The target was a conserved domain protein from Clostridium.

Target sequence: MKSVIKILNMNSQKDSKKIQNILIHSTGVIASQTSLIKKEVTVVYDDLSIKIEKIIELIEDLGYLVI

Starting nanobody, numbered sequentially along the chain: QVQLVESGGGLVQAGDSLRLSCAASGRTFSKYGMGWFRQALGKEREFVAVISSSGGVTYYTDSVKGRFTISRDNAKNTVYLQMNSLKPEDTAVYYCARLNPLLSGEGLSEEKFDYWGQGTQVTVSS

The two are predicted to dock like this:
């Protein structure tokens, strides 16, 4: 599964690193890539191991607004 | 099903303050961001403010920054809009809505919100 997640307050490389770091430690997430210009993270994940709702929850728990 | 009910609208004078409330039904309120929109007579409904599910992140349209504050109380399933220094241009029906990031749409457009209240009228006289 591949999903693009828009993050309103991902404004700096520090934000990008925090988000990528939580995702790489999540079982079922295979890869992630951020775009600060688009305010997006693209996530490749195994949807038998993790659901998109949990990925969104992990990002929001770090203090980000997913839209 | 989720129901959203706005309250607190009314007729006020320019410079006054008003606090809107939006009561949400259902058990998943704390899992969703919430927003306020408004629609003036003869105009399209426009975004006003949004708050994250935890309440820690807020964002406002430029015309209300510094005057309006969105907040939420997850224990009461309620989102608020504190409106200070009201202007005649703020006259509109105000709607609360639930943000669903999984819906298709751009930015903070109406298409990103899956449940809407009936609206409450705010009228600001000069």
């Amino acid at each position: 599964m591949k999903s693009v997640i828009k993050i309103l307050n991902m404004n700096s490389q520090k934000d990008s690193k925090k988000i990528q770091n939580i995702l790489i430690h999540s079982t079922g997430v295979i890869a992630s890539q951020t775009s600060l210009i688009k305010k997006e993270v693209t996530v490749v994940y195994d949807d038998l191991s993790i659901k998109i709702e949990k990925i969104i929850e992990l990002i929001e728990d770090l203090g980000y607004l997913v839209i | 099903q989720v129901q959203l009910v706005e309250s607190g609208g009314g007729l006020v004078q320019a410079g006054d303050s008003l606090r809107l409330s939006c009561a949400a039904s259902g058990r998943t309120f704390s899992k969703y961001g919430m927003g306020w929109f408004r629609q003036a007579l003869g105009k399209e409904r426009e975004f006003v403010a949004v708050i994250s599910s935890s309440g820690g992140v807020t964002y406002y349209t430029d015309s209300v920054k510094g005057r309006f504050t969105i907040s939420r109380d997850n224990a009461k399933n309620t989102v608020y809009l504190q409106m200070n220094s009201l202007k005649p241009e703020d006259t509109a029906v105000y709607y609360c809505a639930r943000l669903n990031p999984l819906l298709s749409g751009e930015g903070l457009s109406e298409e990103k919100f899956d449940y809407w209240g009936q609206g409450t009228q705010v009228t600001v006289s000069s």

Every structure and outcome here came from a computational prediction, and none was measured in a lab.

## Design 1

P101M and L108W changed the nanobody's CDR3, where Pro101 lay against target Val66 and Ile67, and Leu108 against Ile67. Predicted binding was sharply reduced. The model could not place the variant reliably, perhaps because the larger side chains crowded the target's C-terminus.

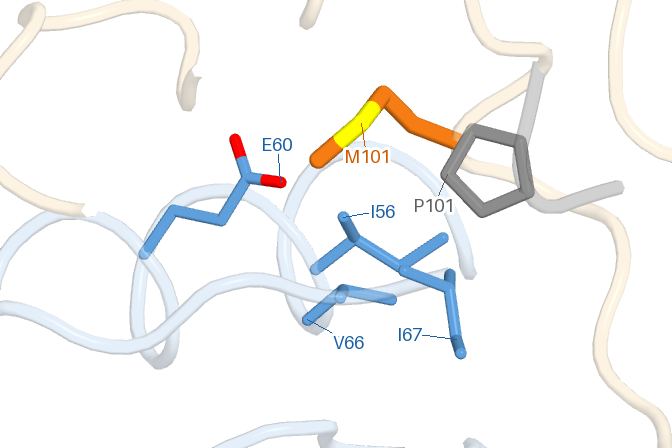
P101M overlaid on the earlier pose near Ile56, Glu60, Val66 and Ile67, with the old side chain gray, the new one orange and target residues blue. The close-ups each come from a single predicted structure, whose polar contacts are dashed; a bond that most other predictions lack is treated as absent in the text.

## Design 2

V50P replaced a CDR2 valine touching target Leu65, and L102V shortened a CDR3 leucine touching helix residues Ile52, Glu53 and Ile56. The calculation strongly disfavored the pair. No dependable pose emerged; proline may have distorted its strand, or valine may have fallen short of the helix.

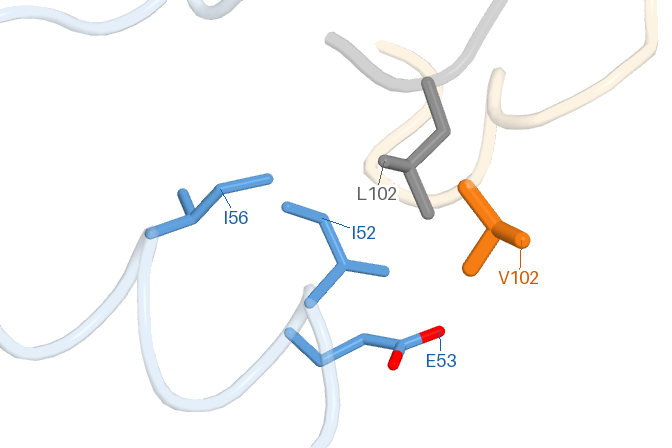
L102V overlaid on the earlier pose, with target Ile52, Glu53 and Ile56.

## Design 3

K31H altered a CDR1 lysine with no lasting target contact, while L102I reshaped the leucine on the target helix. This design was less likely to bind, by the model. Its placement was uncertain. Isoleucine branches nearer the backbone and might fit less well, though histidine could have contributed.

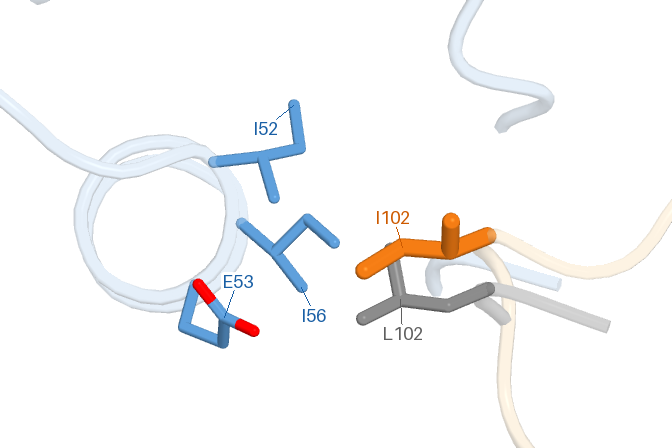
L102I beside target Ile52, Glu53 and Ile56.

## Design 4

S53K and Y59S were both in CDR2, where Ser53 hydrogen-bonded to target Glu60 and Tyr59 rested on target Leu8. Predicted binding improved greatly, making this the incumbent. Lys53 formed salt bridges with Glu60 and Asp61, while Ser59 only grazed Leu8. Matching the acidic helix with a positive charge was the likely benefit, but neither mutation was tested alone.

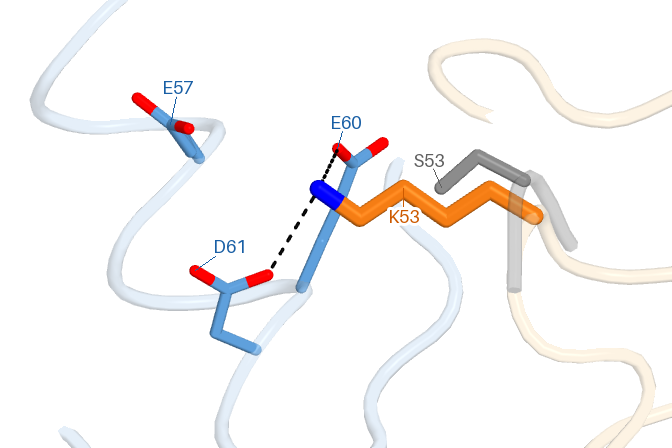
S53K with target Glu57, Glu60 and Asp61.

## Design 5

K53R exchanged that bridging lysine, and L99V shortened a CDR3 leucine now just brushing target Leu65, Val66 and Ile67. The predicted effect was strongly negative. Arg53 reached Glu57 and still bridged Glu60, but lost Asp61. Val99 touched Ile67, and nanobody Lys112 hydrogen-bonded to its backbone. However, nanobody Ser52, Val57 and Leu102 lost contact with Leu65, Asn9 and Glu53, respectively, suggesting a shifted fit.

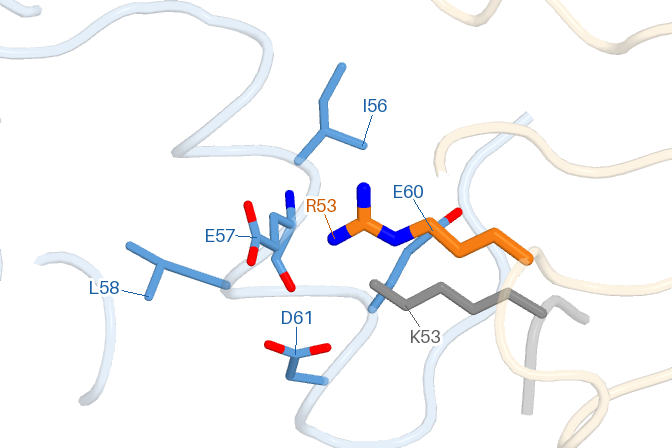
K53R among target Ile56, Glu57, Leu58, Glu60 and Asp61.

## Design 6

S54L in CDR2 and S104P in CDR3 replaced serines that made no consistent target contact. The calculation favored this design, and it became the incumbent. Leu54 settled against target Asp61, while Pro104 stayed clear of the interface. Either the added contact or a stiffer CDR3 could have helped.

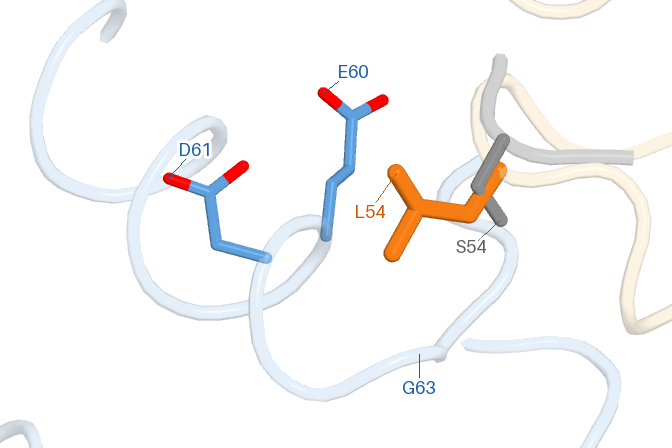
S54L near target Glu60, Asp61 and Gly63.

## Design 7

L54I changed the leucine on target Asp61, and P101F replaced the proline nestled against target Ile56, Val66 and Ile67. By the model, binding became far less likely. The pose was unreliable. As with the earlier methionine, extra bulk or the loss of proline's rigidity may have mattered, though both came with a second mutation.

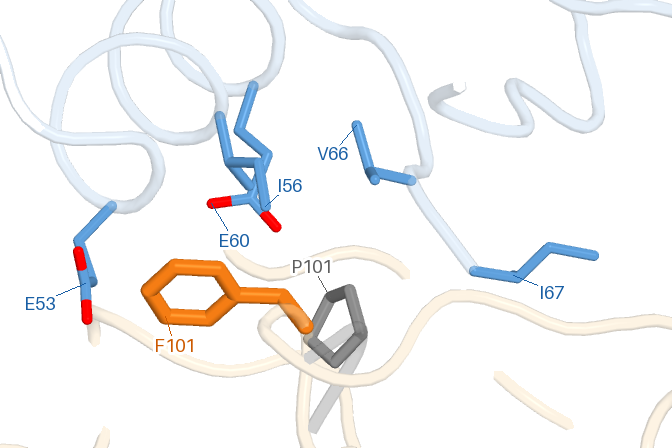
P101F overlaid on the earlier pose, with target Glu53, Ile56, Glu60, Val66 and Ile67.

## Design 8

I51K and V57T changed CDR2, where Ile51 skimmed target Leu65 and Val57 contacted Asn9 and Leu65. Predicted binding fell steeply. Thr57 kept both contacts and added hydrogen bonds to Asn9 and the Gly63 backbone, and nanobody Lys112 met Ile67. Lys51 had no steady target partner. This position usually faces the nanobody core, so a buried charge may have outweighed those gains.

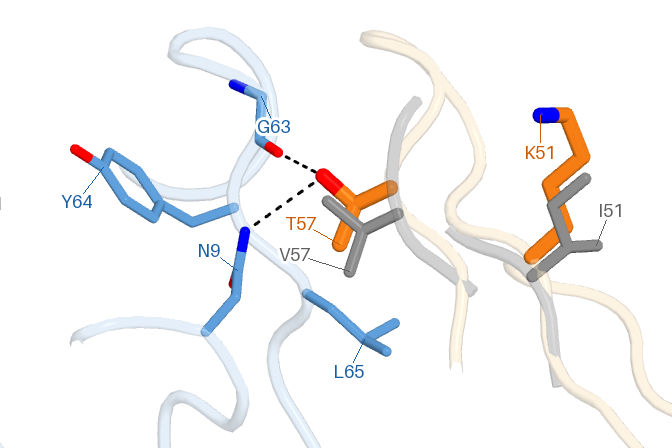
V57T and I51K with target Asn9, Gly63, Tyr64 and Leu65.

## Design 9

I51T and L99I replaced residues in light contact with target Leu65 and, for Leu99, also Val66 and Ile67. The pair was heavily disfavored by the calculation. Both still made only slight contacts, Ile99 no longer reaching Ile67, which nanobody Lys112 now leaned on. These small shifts hardly explained the loss.

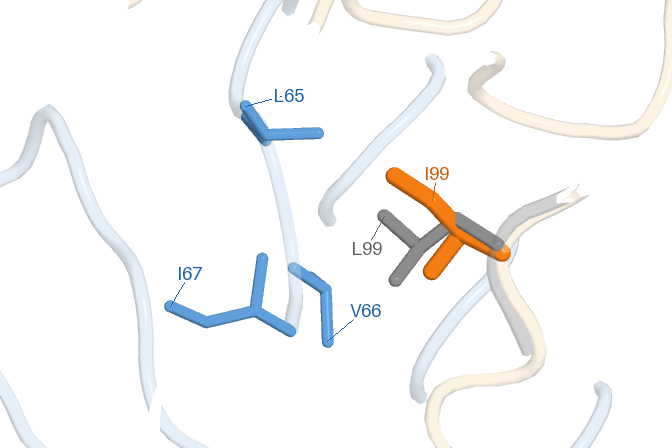
L99I beside target Leu65, Val66 and Ile67.

## Design 10

K31L removed a lysine that now grazed target Glu60, and L99P replaced the leucine bordering the target's last three residues. A large negative effect was predicted. The model found no convincing arrangement, possibly because proline bent CDR3 or a positive charge near the acidic helix was lost.

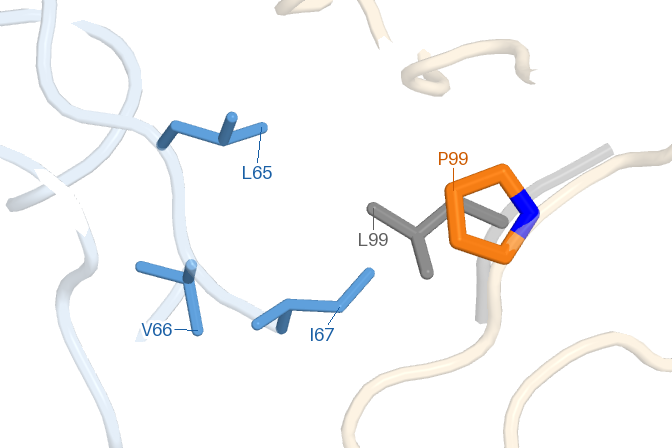
L99P with target Leu65, Val66 and Ile67.

## Design 11

V50T and S52M changed two CDR2 residues lying against target Leu65. The variant was much less likely to bind, by the model. Its position was unresolved. Threonine's hydroxyl may have suited that hydrophobic neighbor poorly, or methionine may have been too long.

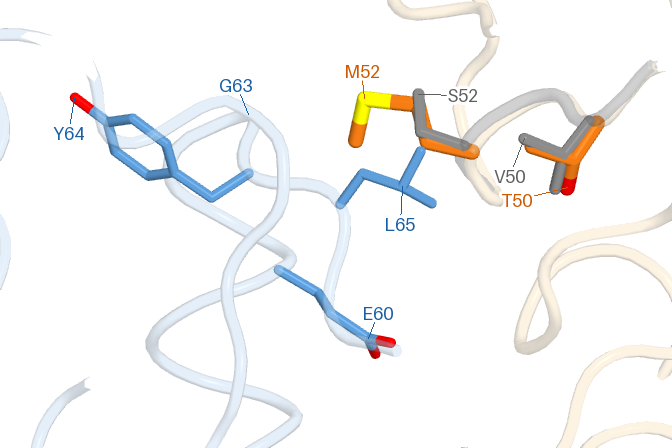
S52M and V50T near target Glu60, Gly63, Tyr64 and Leu65.

## Design 12

L108W alone enlarged the CDR3 leucine touching target Ile67. Predicted binding was greatly reduced. No trustworthy pose remained, suggesting too little room for tryptophan. This mutation could therefore have been enough to explain Design 1.

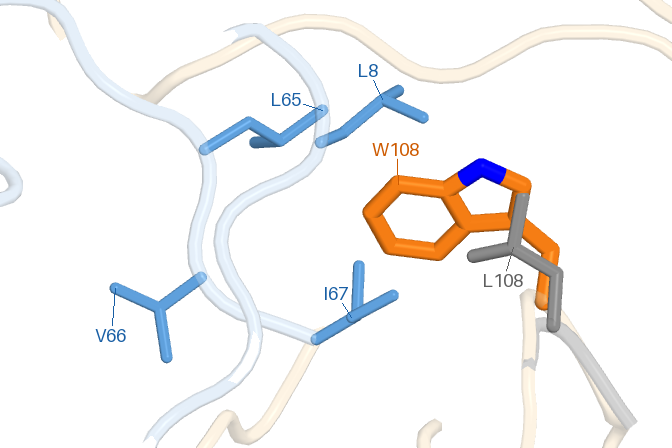
L108W with target Leu8, Leu65, Val66 and Ile67.

## Design 13

L54N replaced the leucine on target Asp61, and K112R changed a CDR3 lysine at the edge of target Ile67. The calculation came out strongly against them. Asn54 made no sustained contact, while Arg112 remained marginal. Losing leucine's contact was a plausible cause, though arginine was not ruled out.

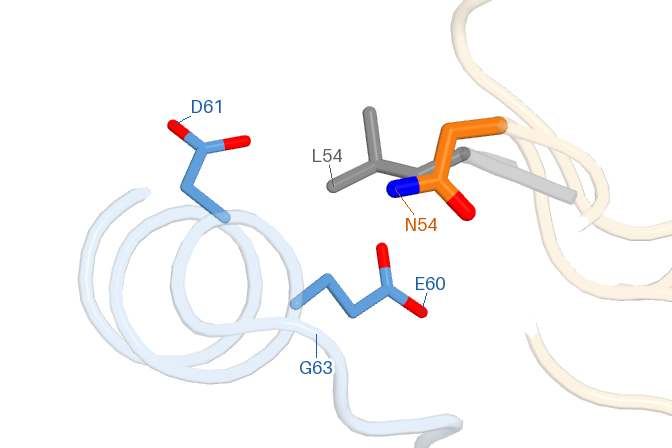
L54N near target Glu60, Asp61 and Gly63.

## Design 14

S59R and G107Y enlarged nanobody residues that faintly touched target Leu8 and Ile67, respectively. The predicted effect was very negative. Both new side chains met Leu8, and Tyr107 also pressed on Ile67, but Arg59 sat close to target Lys39. Charge repulsion, or losing glycine's backbone freedom, may have cost more than the contacts gained.

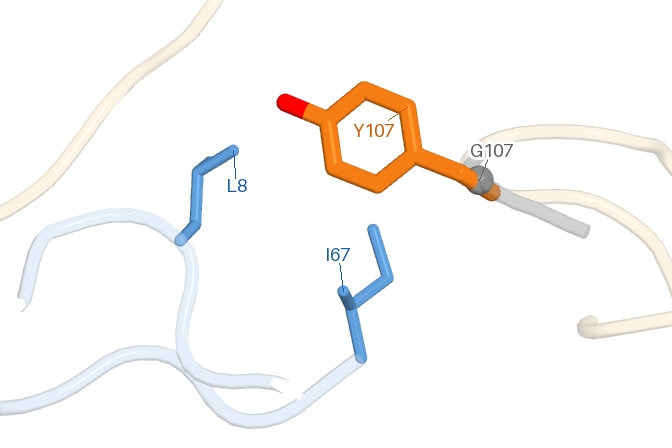
G107Y with target Leu8 and Ile67.

## Design 15

S52D alone changed the CDR2 serine against target Leu65. Predicted binding improved, and this became the incumbent. Asp52 kept that contact, and neighboring Lys53 now lay against target Asp61 as well as forming a salt bridge with it. Aspartate may have steadied the loop and helped position the lysine.

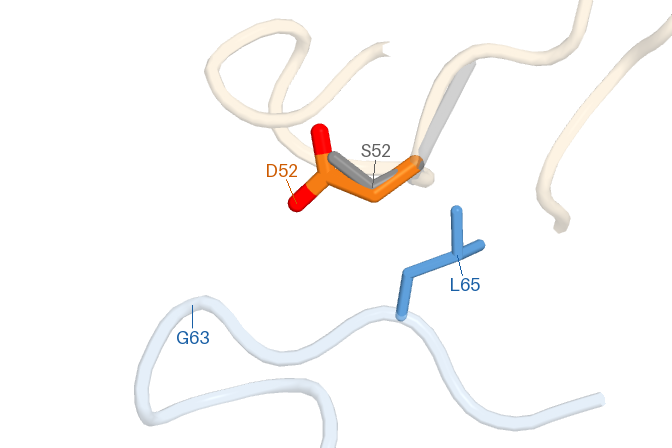
S52D beside target Gly63 and Leu65.

## Design 16

V57A trimmed the valine on target Asn9 and Leu65, while L99R put a charge where leucine skirted Leu65, Val66 and Ile67. The model judged binding far less likely. It could not settle on a pose, perhaps because both mutations removed nonpolar surface beside a hydrophobic patch.

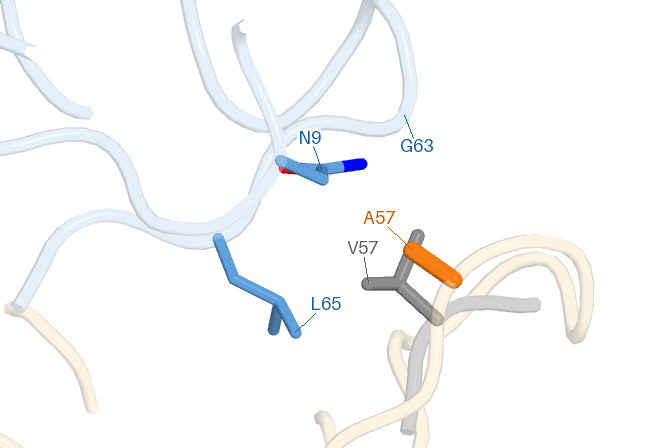
V57A with target Asn9, Gly63 and Leu65.

## Design 17

L54I altered a leucine now only brushing target Glu60, Asp61 and Gly63, and L102Y replaced the one on Ile52, Glu53 and Ile56. Predicted binding dropped markedly. Ile54 lost Asp61. Tyr102 hydrogen-bonded to the Glu53 backbone and still touched Glu53 and Ile56, but lost Ile52. As with valine and isoleucine, its shape may have suited the helix less than leucine's.

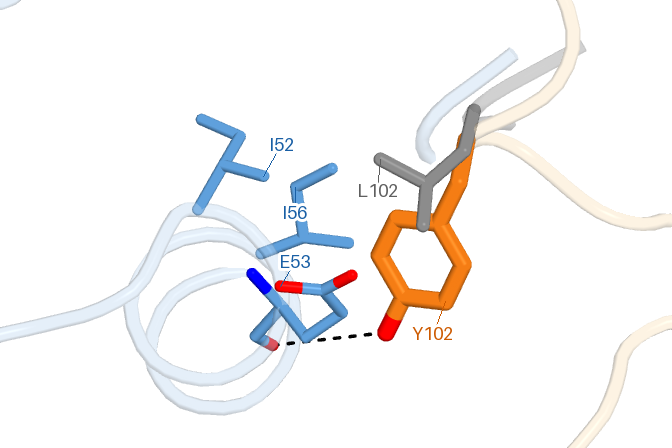
L102Y against target Ile52, Glu53 and Ile56.

## Design 18

L99N alone replaced the leucine lightly touching target Leu65, Val66 and Ile67. It was strongly disfavored by the calculation. Asn99 made closer contact with Ile67, yet nanobody Lys53 no longer lay snugly against Asp61. Since every design changing Leu99 fared badly, its particular shape may have supported the loops around it.

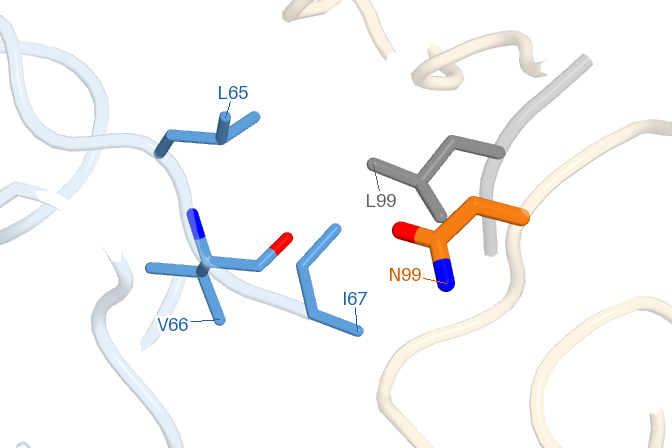
L99N with target Leu65, Val66 and Ile67.

## What the predictions favored

The best design was Design 15, carrying S52D, S53K, S54L, Y59S and S104P. Its interface was confidently modelled, and its predicted binding was far better than the starting nanobody's.

Final sequence: QVQLVESGGGLVQAGDSLRLSCAASGRTFSKYGMGWFRQALGKEREFVAVIDKLGGVTSYTDSVKGRFTISRDNAKNTVYLQMNSLKPEDTAVYYCARLNPLLPGEGLSEEKFDYWGQGTQVTVSS

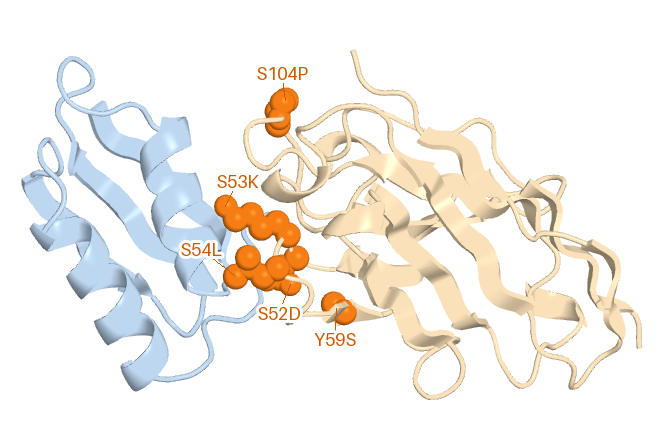
The final complex, with the target pale blue, the nanobody pale orange and side chains that differ from the start shown as orange spheres.

The predictions favored mostly compact, nonpolar side chains over the target's hydrophobic surface. Nanobody Val50 and Val57 covered Leu65, Pro101 met Ile56, Val66 and Ile67, Leu108 met Ile67, and Leu102 fitted the helix at Ile52, Glu53 and Ile56. For the acidic Glu60 and Asp61, they favored lysine at nanobody position 53, flanked by Asp52 and Leu54. Leu99, and probably Ile51, were worth keeping despite their slight contacts.

Tryptophan at 108 and asparagine at 99 were each disfavored alone. Paired mutations gave less certain warnings against bulk at 101, replacing Leu102, and positive charge near target Lys39. Extra hydrogen bonds or contacts did not by themselves ensure better predicted binding; the model preferred a preserved hydrophobic fit with a well-placed lysine beside it.